Side-chain preferences of a nanobody against a bacterial HMA domain

A cysteine, lying in a loop just ahead of a helix that carries a second cysteine, marks the site considered here. The target is an HMA domain-containing protein from Pseudomonadota, and the binder is a nanobody. All structures and effects on binding are a model's computed estimates, not measurements.

Target sequence: MSKFLATGAVMAFLFAAVPAHAETTTATLTVDKMSCVTCPLTVRKAMERVAGVIKVDVDYDSKTATVTFDDEQTSIDEIANASTEIGYPATPK

Starting nanobody: QVQLQESGGGLVQPGGSLRLSCAASGSVSKIRQMGWYRQPPGKQREWVATIARADFELYADSVKGRFAISRDNAKNTVYLQMNDLKPEDTAVYYCNAMSEDGESWGQGTQVTVSS

Co-folded model of the target and the binder:
């Protein structure tokens, strides 16, 4: 009668760290001093140049911007400052 | 109020250059942005370029790399340097300013690009 011990090889598994997902956030700002039809274009482009901004929708009638951004790269305050610096004061709602 | 006066239009061959000027007067300290628009024959007015505070510059895709907007604050003047001109650039060019008191337009200057 023979008992065989199976040699269990302990395999060191490399656990790949799952990278954290970048979080996207959508937020709305009020944008003052937009008193012309082409003012929304200027505001939109200023906000789009902020690294981490994905989408900007500027509404002339309501004087708002709706922004989608990667909150690991930027913040609502940084996006607001981009508009404010070029002459269109922006405030998070 | 802001008043605008354009100059520098003319007839030029394809591949040529022109510089447009727009002198602003009146309540110039209230200006938030200035820009250039153009109206091609038989078409609606279209945006060309903008300069805002902090020298923030924008261009329409059709003119990027060929046109440059600039400002001389001492003269209250905005320029549009137009290089590598094409027949499609033929239009009346209008200067525009947005200020606290509203929008102001110049009278326009004709640019004609023809062989």
């Amino acid at each position: 009668m023979s008992k065989f011990l199976a040699t269990g090889a302990v395999m060191a598994f490399l656990f790949a760290a799952v990278p954290a997902h970048a979080e996207t956030t959508t937020a709305t700002l009020t944008v003052d001093k937009m008193s012309c039809v082409t003012c929304p274009l200027t505001v939109r482009k200023a906000m789009e140049r902020v690294a981490g901004v994905i989408k900007v929708d500027v509404d002339y009638d309501s004087k708002t911007a709706t922004v989608t951004f990667d909150d690991e790269q930027t913040s609502i305050d940084e996006i607001a400052n981009a508009s404010t610096e070029i002459g269109y004061p922006a405030t998070p709602k | 109020q802001v008043q605008l006066q354009e100059s520098g239009g003319g007839l030029v061959q394809p591949g040529g250059s022109l510089r447009l000027s727009c002198a602003a007067s009146g309540s110039v300290s209230k200006i938030r942005q200035m820009g250039w628009y153009r109206q091609p024959p038989g078409k609606q007015r279209e945006w060309v370029a903008t300069i805002a505070r902090a020298d923030f510059e924008l261009y329409a895709d059709s003119v990027k790399g060929r046109f440059a907007i600039s400002r001389d604050n001492a003269k209250n003047t905005v320029y549009l340097q137009m290089n590598d001109l094409k027949p499609e650039d033929t239009a009346v060019y209008y200067c525009n300013a947005m200020s606290e008191d509203g929008e102001s337009w110049g009278q326009g200057t004709q640019v004609t690009v023809s062989s």

Numbering is sequential along each chain, without an antibody scheme. The site joins one helix (Thr38 to Arg49), the end of another (Ile86), and loops bearing Lys33, Ser35, Cys36, Gly87 and Tyr88. Every mutation is made in the nanobody, on the best design so far.

The first design changes Glu103 to Ile in CDR3, where the glutamate only grazes target Cys36. This sequence is predicted to bind about as tightly as the start. Isoleucine rests against Cys36, but the contact apparently adds little, and the mutation is not kept.

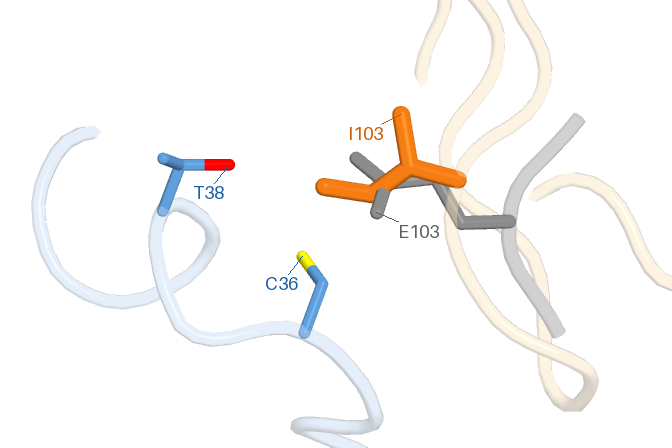
Glu103 to Ile beside target Cys36 and Thr38, with the old side chain gray, the new one orange and target residues blue. In every panel, a dashed line is a polar contact in that particular model; the description keeps to bonds found in a majority of the models.

The next combines Arg32 to Leu in CDR1 with Phe56 to Asn in CDR2. The arginine lies against the like-charged target Lys33 and hydrogen-bonds to the Gly87 backbone, while the phenylalanine covers target Thr42, Lys45, Ala46, Arg49 and Ile86. The pair seems to disfavor the modelled complex. No reliable pose emerges; losing the broad ring may matter, but the two effects cannot be separated.

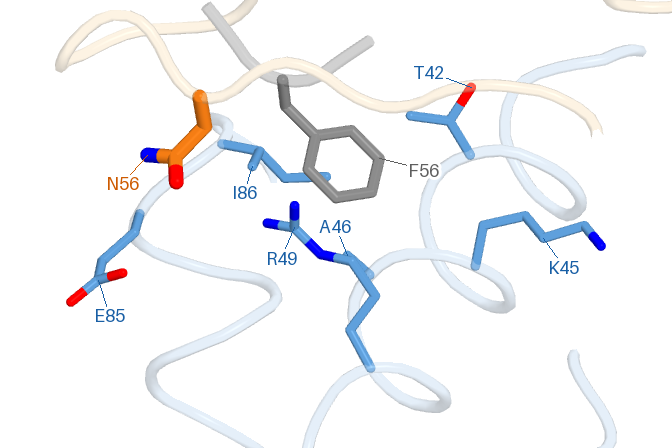
Phe56 to Asn among target Thr42, Lys45, Ala46, Arg49 and Ile86.

Phe56 to Trp alters that same helix-covering ring alone. Here the prediction is probably for looser binding. The model cannot place the nanobody with confidence, perhaps because the larger indole fits poorly between the helices.

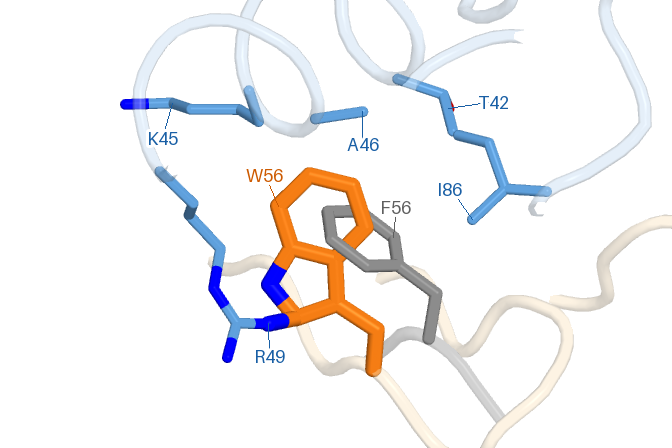
Phe56 to Trp among target Thr42, Lys45, Ala46, Arg49 and Ile86.

Arg53 to Leu in CDR2 comes with Met98 to Ile in CDR3. The arginine touches target Ile86 and shares a backbone hydrogen bond with it, and the methionine lies on target Ser35 and Cys36. The computed verdict is improved binding, and both mutations are carried forward. Leu53 preserves the Ile86 contacts and adds Gly87, while Ile98 touches only Cys36. Compact hydrocarbon side chains may suit these uncharged surfaces, though neither can be credited alone.

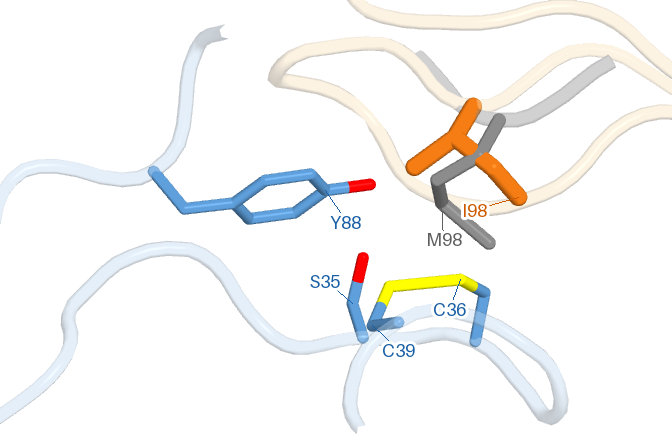
Met98 to Ile near target Ser35, Cys36, Cys39 and Tyr88.

Leu58 to Ile concerns a CDR2 residue resting on target Leu41, Thr42 and Lys45. The resulting sequence is expected to bind more tightly and becomes the best design so far. The partners are unchanged, so contacts do not explain the gain; branching nearer the backbone may steady the strand.

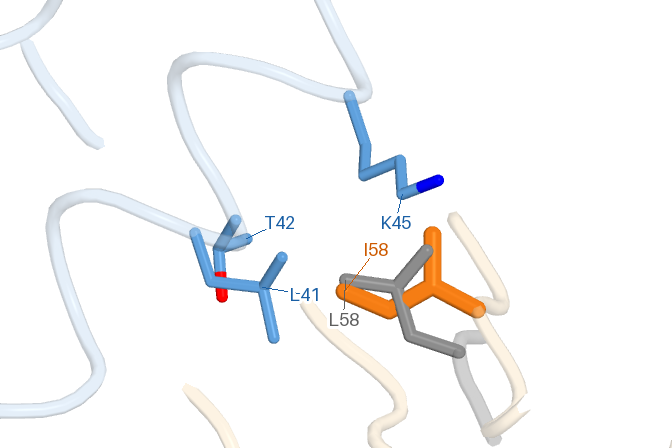
Leu58 to Ile against target Leu41, Thr42 and Lys45.

Arg32 to Ile replaces a side chain that now touches target Lys33, Gly87 and Tyr88 and hydrogen-bonds to Ser35 and the Lys33 backbone. It seems to favor complex formation in the model, and is retained. Isoleucine keeps the packing without the hydrogen bonds. Nanobody Glu100 gains a salt bridge with target Lys33, and the Glu57 backbone bonds to target Arg49. Removing a positive charge plausibly lets the lysine pair with the glutamate.

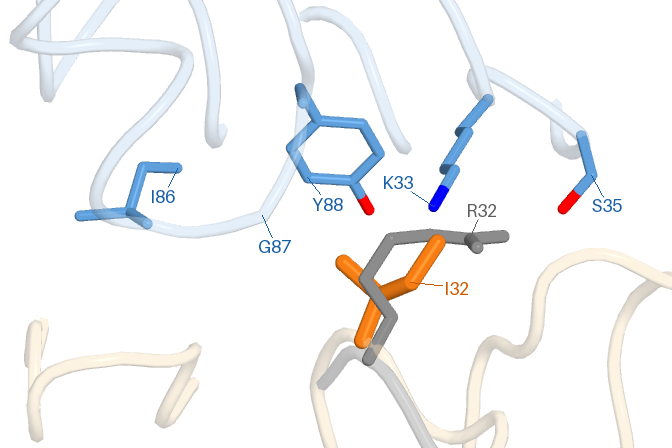
Arg32 to Ile near target Lys33, Ser35, Gly87 and Tyr88.

Ile58 to Lys changes a residue that in this model leans on target Lys45. In this case, predicted binding is far looser. No dependable pose is found, presumably because a positive charge is unwelcome beside target Lys45 and Arg49.

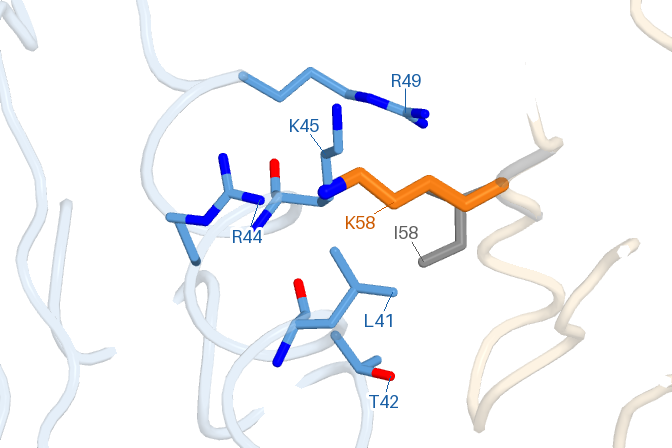
Ile58 to Lys, laid onto the earlier pose, near target Leu41, Arg44, Lys45 and Arg49.

Ile32 to Ala shortens the side chain lying on target Lys33, Gly87 and Tyr88. The prediction is greatly reduced binding. Alanine only brushes Ile86, Gly87 and Tyr88, and although nanobody Tyr37 and Glu103 gain packing on target Thr38 and Cys36, a methyl group appears too small for this space.

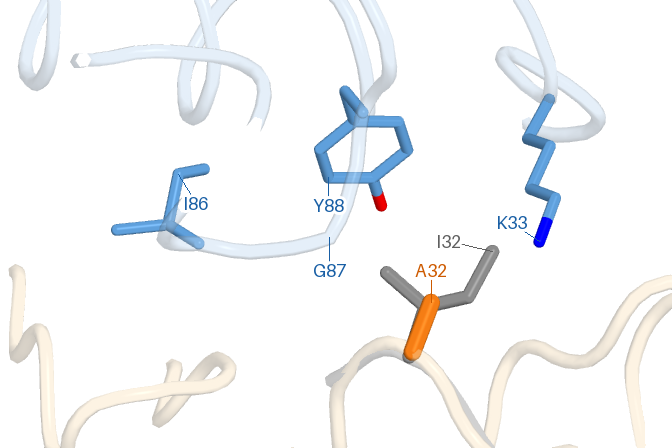
Ile32 to Ala near target Lys33, Ile86, Gly87 and Tyr88.

Ala52 to Val accompanies Glu57 to Met, both in CDR2. The alanine touches target Ile86, and the glutamate's backbone bonds to target Arg49. This sequence is predicted to bind much more loosely. Val52 still meets Ile86, but Met57 has no lasting partner, and nanobody Leu53 loses its backbone bond and packing, while Tyr37 and Trp47 settle on target Thr38. Valine may push the loop away, although losing the acid near Arg49 could also contribute.

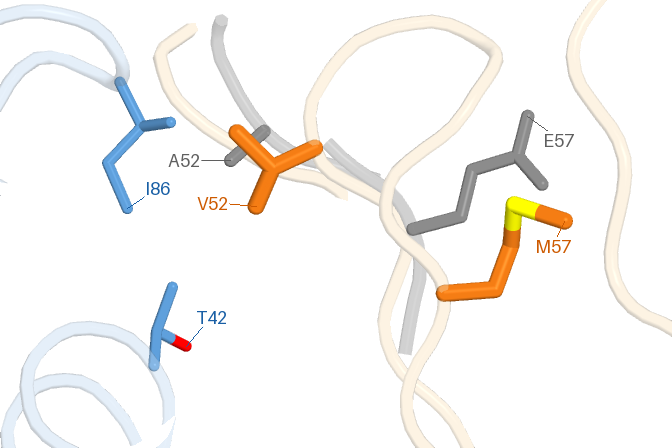
Ala52 to Val and Glu57 to Met, with target Thr42 and Ile86.

Glu100 to His in CDR3 alters the residue that lies on target Lys33 and forms a salt bridge with it. It seems to disfavor the computed complex. Histidine keeps the packing but not the bridge, suggesting that the charge is useful. Nanobody Ala52 also leaves target Ile86, while Glu103 gains contact with target Cys36.

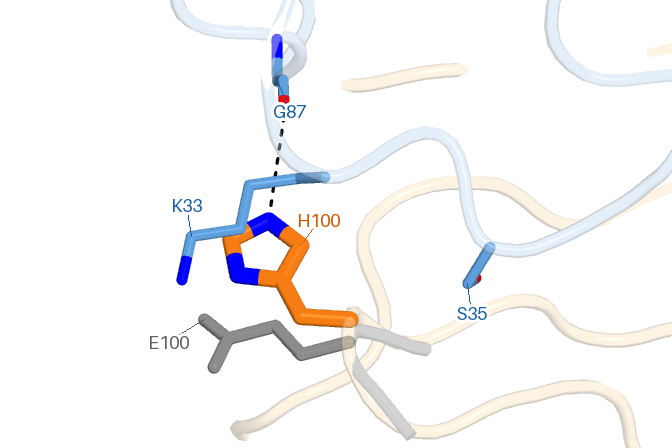
Glu100 to His near target Lys33, Ser35 and Gly87.

Glu103 to Asp shortens a side chain in faint contact with target Cys36 and Thr38. For this design, looser binding is expected. Aspartate only grazes Cys36, and such marginal contacts do not account for the loss.

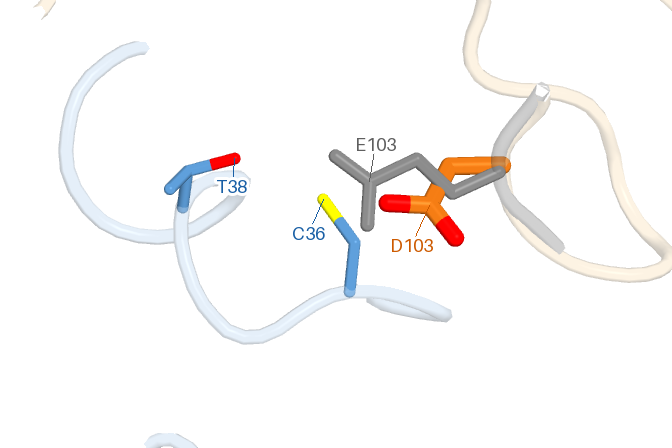
Glu103 to Asp beside target Cys36 and Thr38.

Ile32 to Leu places an isomer at the contact with target Lys33, Gly87 and Tyr88. The modelled verdict is reduced binding. Leucine keeps Lys33 and Tyr88 but misses Gly87, while nanobody Glu103 gains packing on target Cys36. Shape thus appears to matter as well as hydrophobicity.

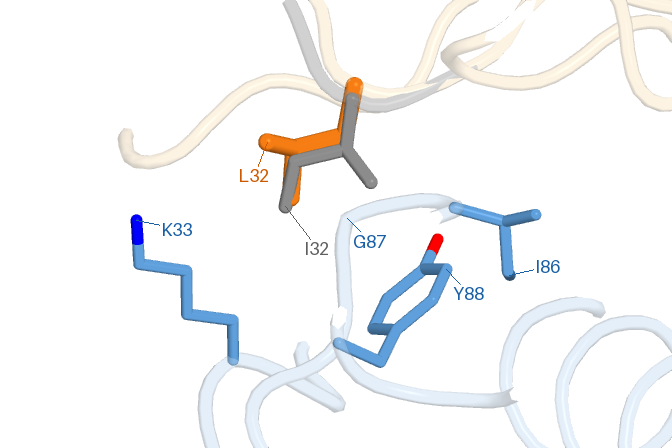
Ile32 to Leu near target Lys33, Ile86, Gly87 and Tyr88.

Ser99 to Thr modifies a CDR3 residue whose backbone hydrogen-bonds to target Ser35. The sequence is predicted to bind more tightly and becomes the best design so far. The same bond persists with no new contact, so the benefit may be indirect, perhaps a stiffer loop.

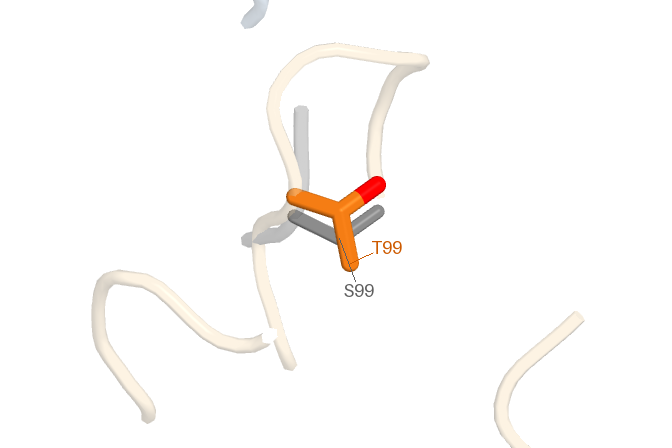
Ser99 to Thr, with no target residue close enough to be drawn.

Phe56 to Gly removes the ring covering target Thr42, Lys45, Ala46, Arg49 and Ile86. In the model it strongly disfavors complex formation. The pose becomes uncertain, most likely because a broad packing surface disappears and the loop gains flexibility.

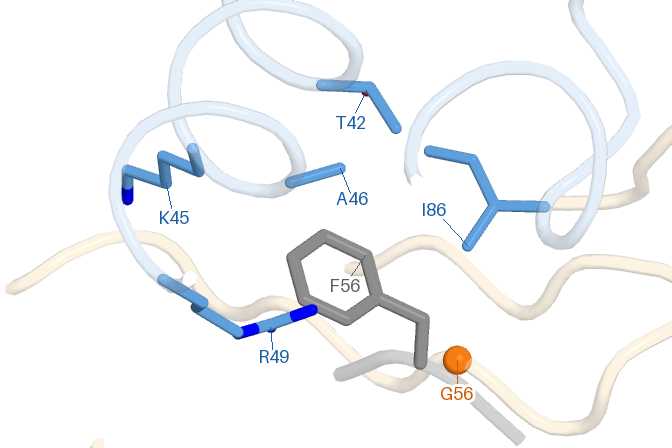
Phe56 to Gly among target Thr42, Lys45, Ala46, Arg49 and Ile86.

Gln33 to Trp in CDR1 is paired with Ile58 to His. The glutamine hydrogen-bonds to target Thr42 and Tyr88 and lies against the tyrosine, while the isoleucine rests on target Leu41, Thr42 and Lys45. For this pair, predicted binding is far looser. No convincing pose remains, and either a bulky indole or a polar ring in place of hydrocarbon could be responsible.

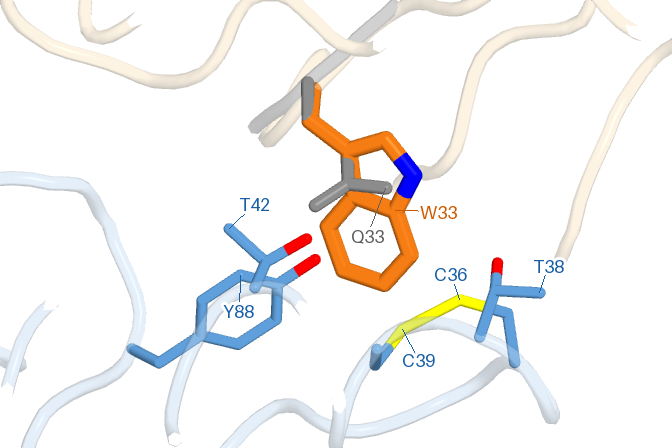
Gln33 to Trp, laid onto the earlier pose, near target Cys36, Cys39, Thr42 and Tyr88.

Ala52 to Tyr enlarges the small residue touching target Ile86. The computed outcome is sharply reduced binding. The model finds no settled arrangement, which, like the valine-containing design, suggests there is little room here.

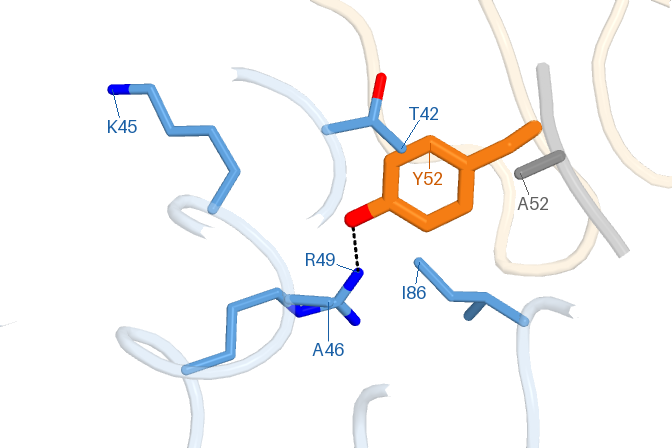
Ala52 to Tyr near target Thr42, Lys45, Arg49 and Ile86.

Ile32 to Leu returns, now with Thr99 present and the isoleucine still on target Lys33, Gly87 and Tyr88. This sequence is expected to bind more loosely. Leucine again misses Gly87, supporting the inference that isoleucine's branching fits better.

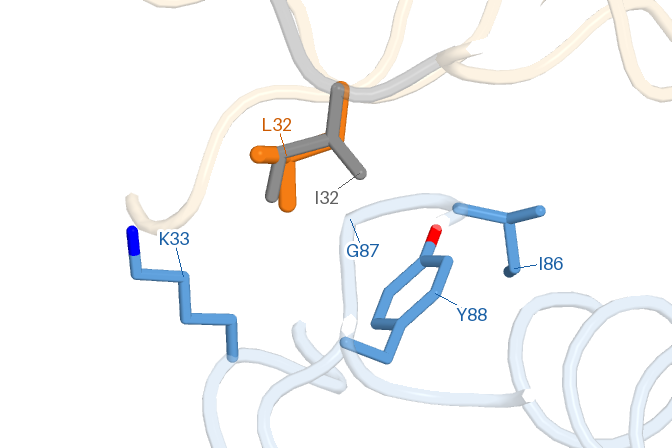
Ile32 to Leu near target Lys33, Ile86, Gly87 and Tyr88.

Gln33 to Leu replaces the amide that hydrogen-bonds to target Thr42 and Tyr88. It seems to disfavor the modelled complex strongly. Leucine touches both residues but can bond to neither, probably leaving their hydroxyl groups covered without a partner.

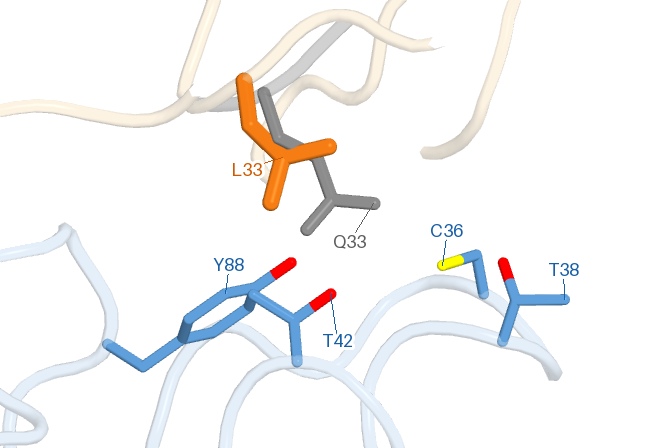
Gln33 to Leu near target Cys36, Thr38, Thr42 and Tyr88.

The best design overall carries Arg32 to Ile, Arg53 to Leu, Leu58 to Ile, Met98 to Ile and Ser99 to Thr. It is predicted to bind far better than the start, with a confidently modelled interface.

Final nanobody: QVQLQESGGGLVQPGGSLRLSCAASGSVSKIIQMGWYRQPPGKQREWVATIALADFEIYADSVKGRFAISRDNAKNTVYLQMNDLKPEDTAVYYCNAITEDGESWGQGTQVTVSS

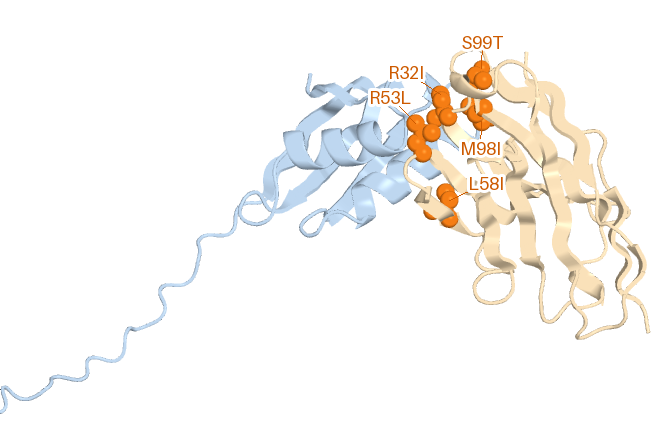
The final complex, with the target pale blue, the nanobody pale orange and side chains differing from the start as orange spheres.

The predictions favor closely fitted hydrophobic side chains around a polar anchor, nanobody Gln33, which bonds to target Thr42 and Tyr88. The target's helical face prefers phenylalanine at nanobody position 56 and isoleucine at 58. Its Ile86 is met by a small residue at 52 and the backbone of Leu53, and its Lys33, Gly87 and Tyr88 by isoleucine at 32, with glutamate at 100 near the lysine. In CDR3, Ile98 covers target Cys36 and Thr99 bonds through its backbone to target Ser35. Framework Tyr37 and Trp47, never varied, meet target Thr38 and Leu41. The models argue against positive charge at 32 or 58, too little bulk at 32 or 56, extra bulk at 52 and probably 56, aspartate at 103, and giving up the hydrogen bonds at 33.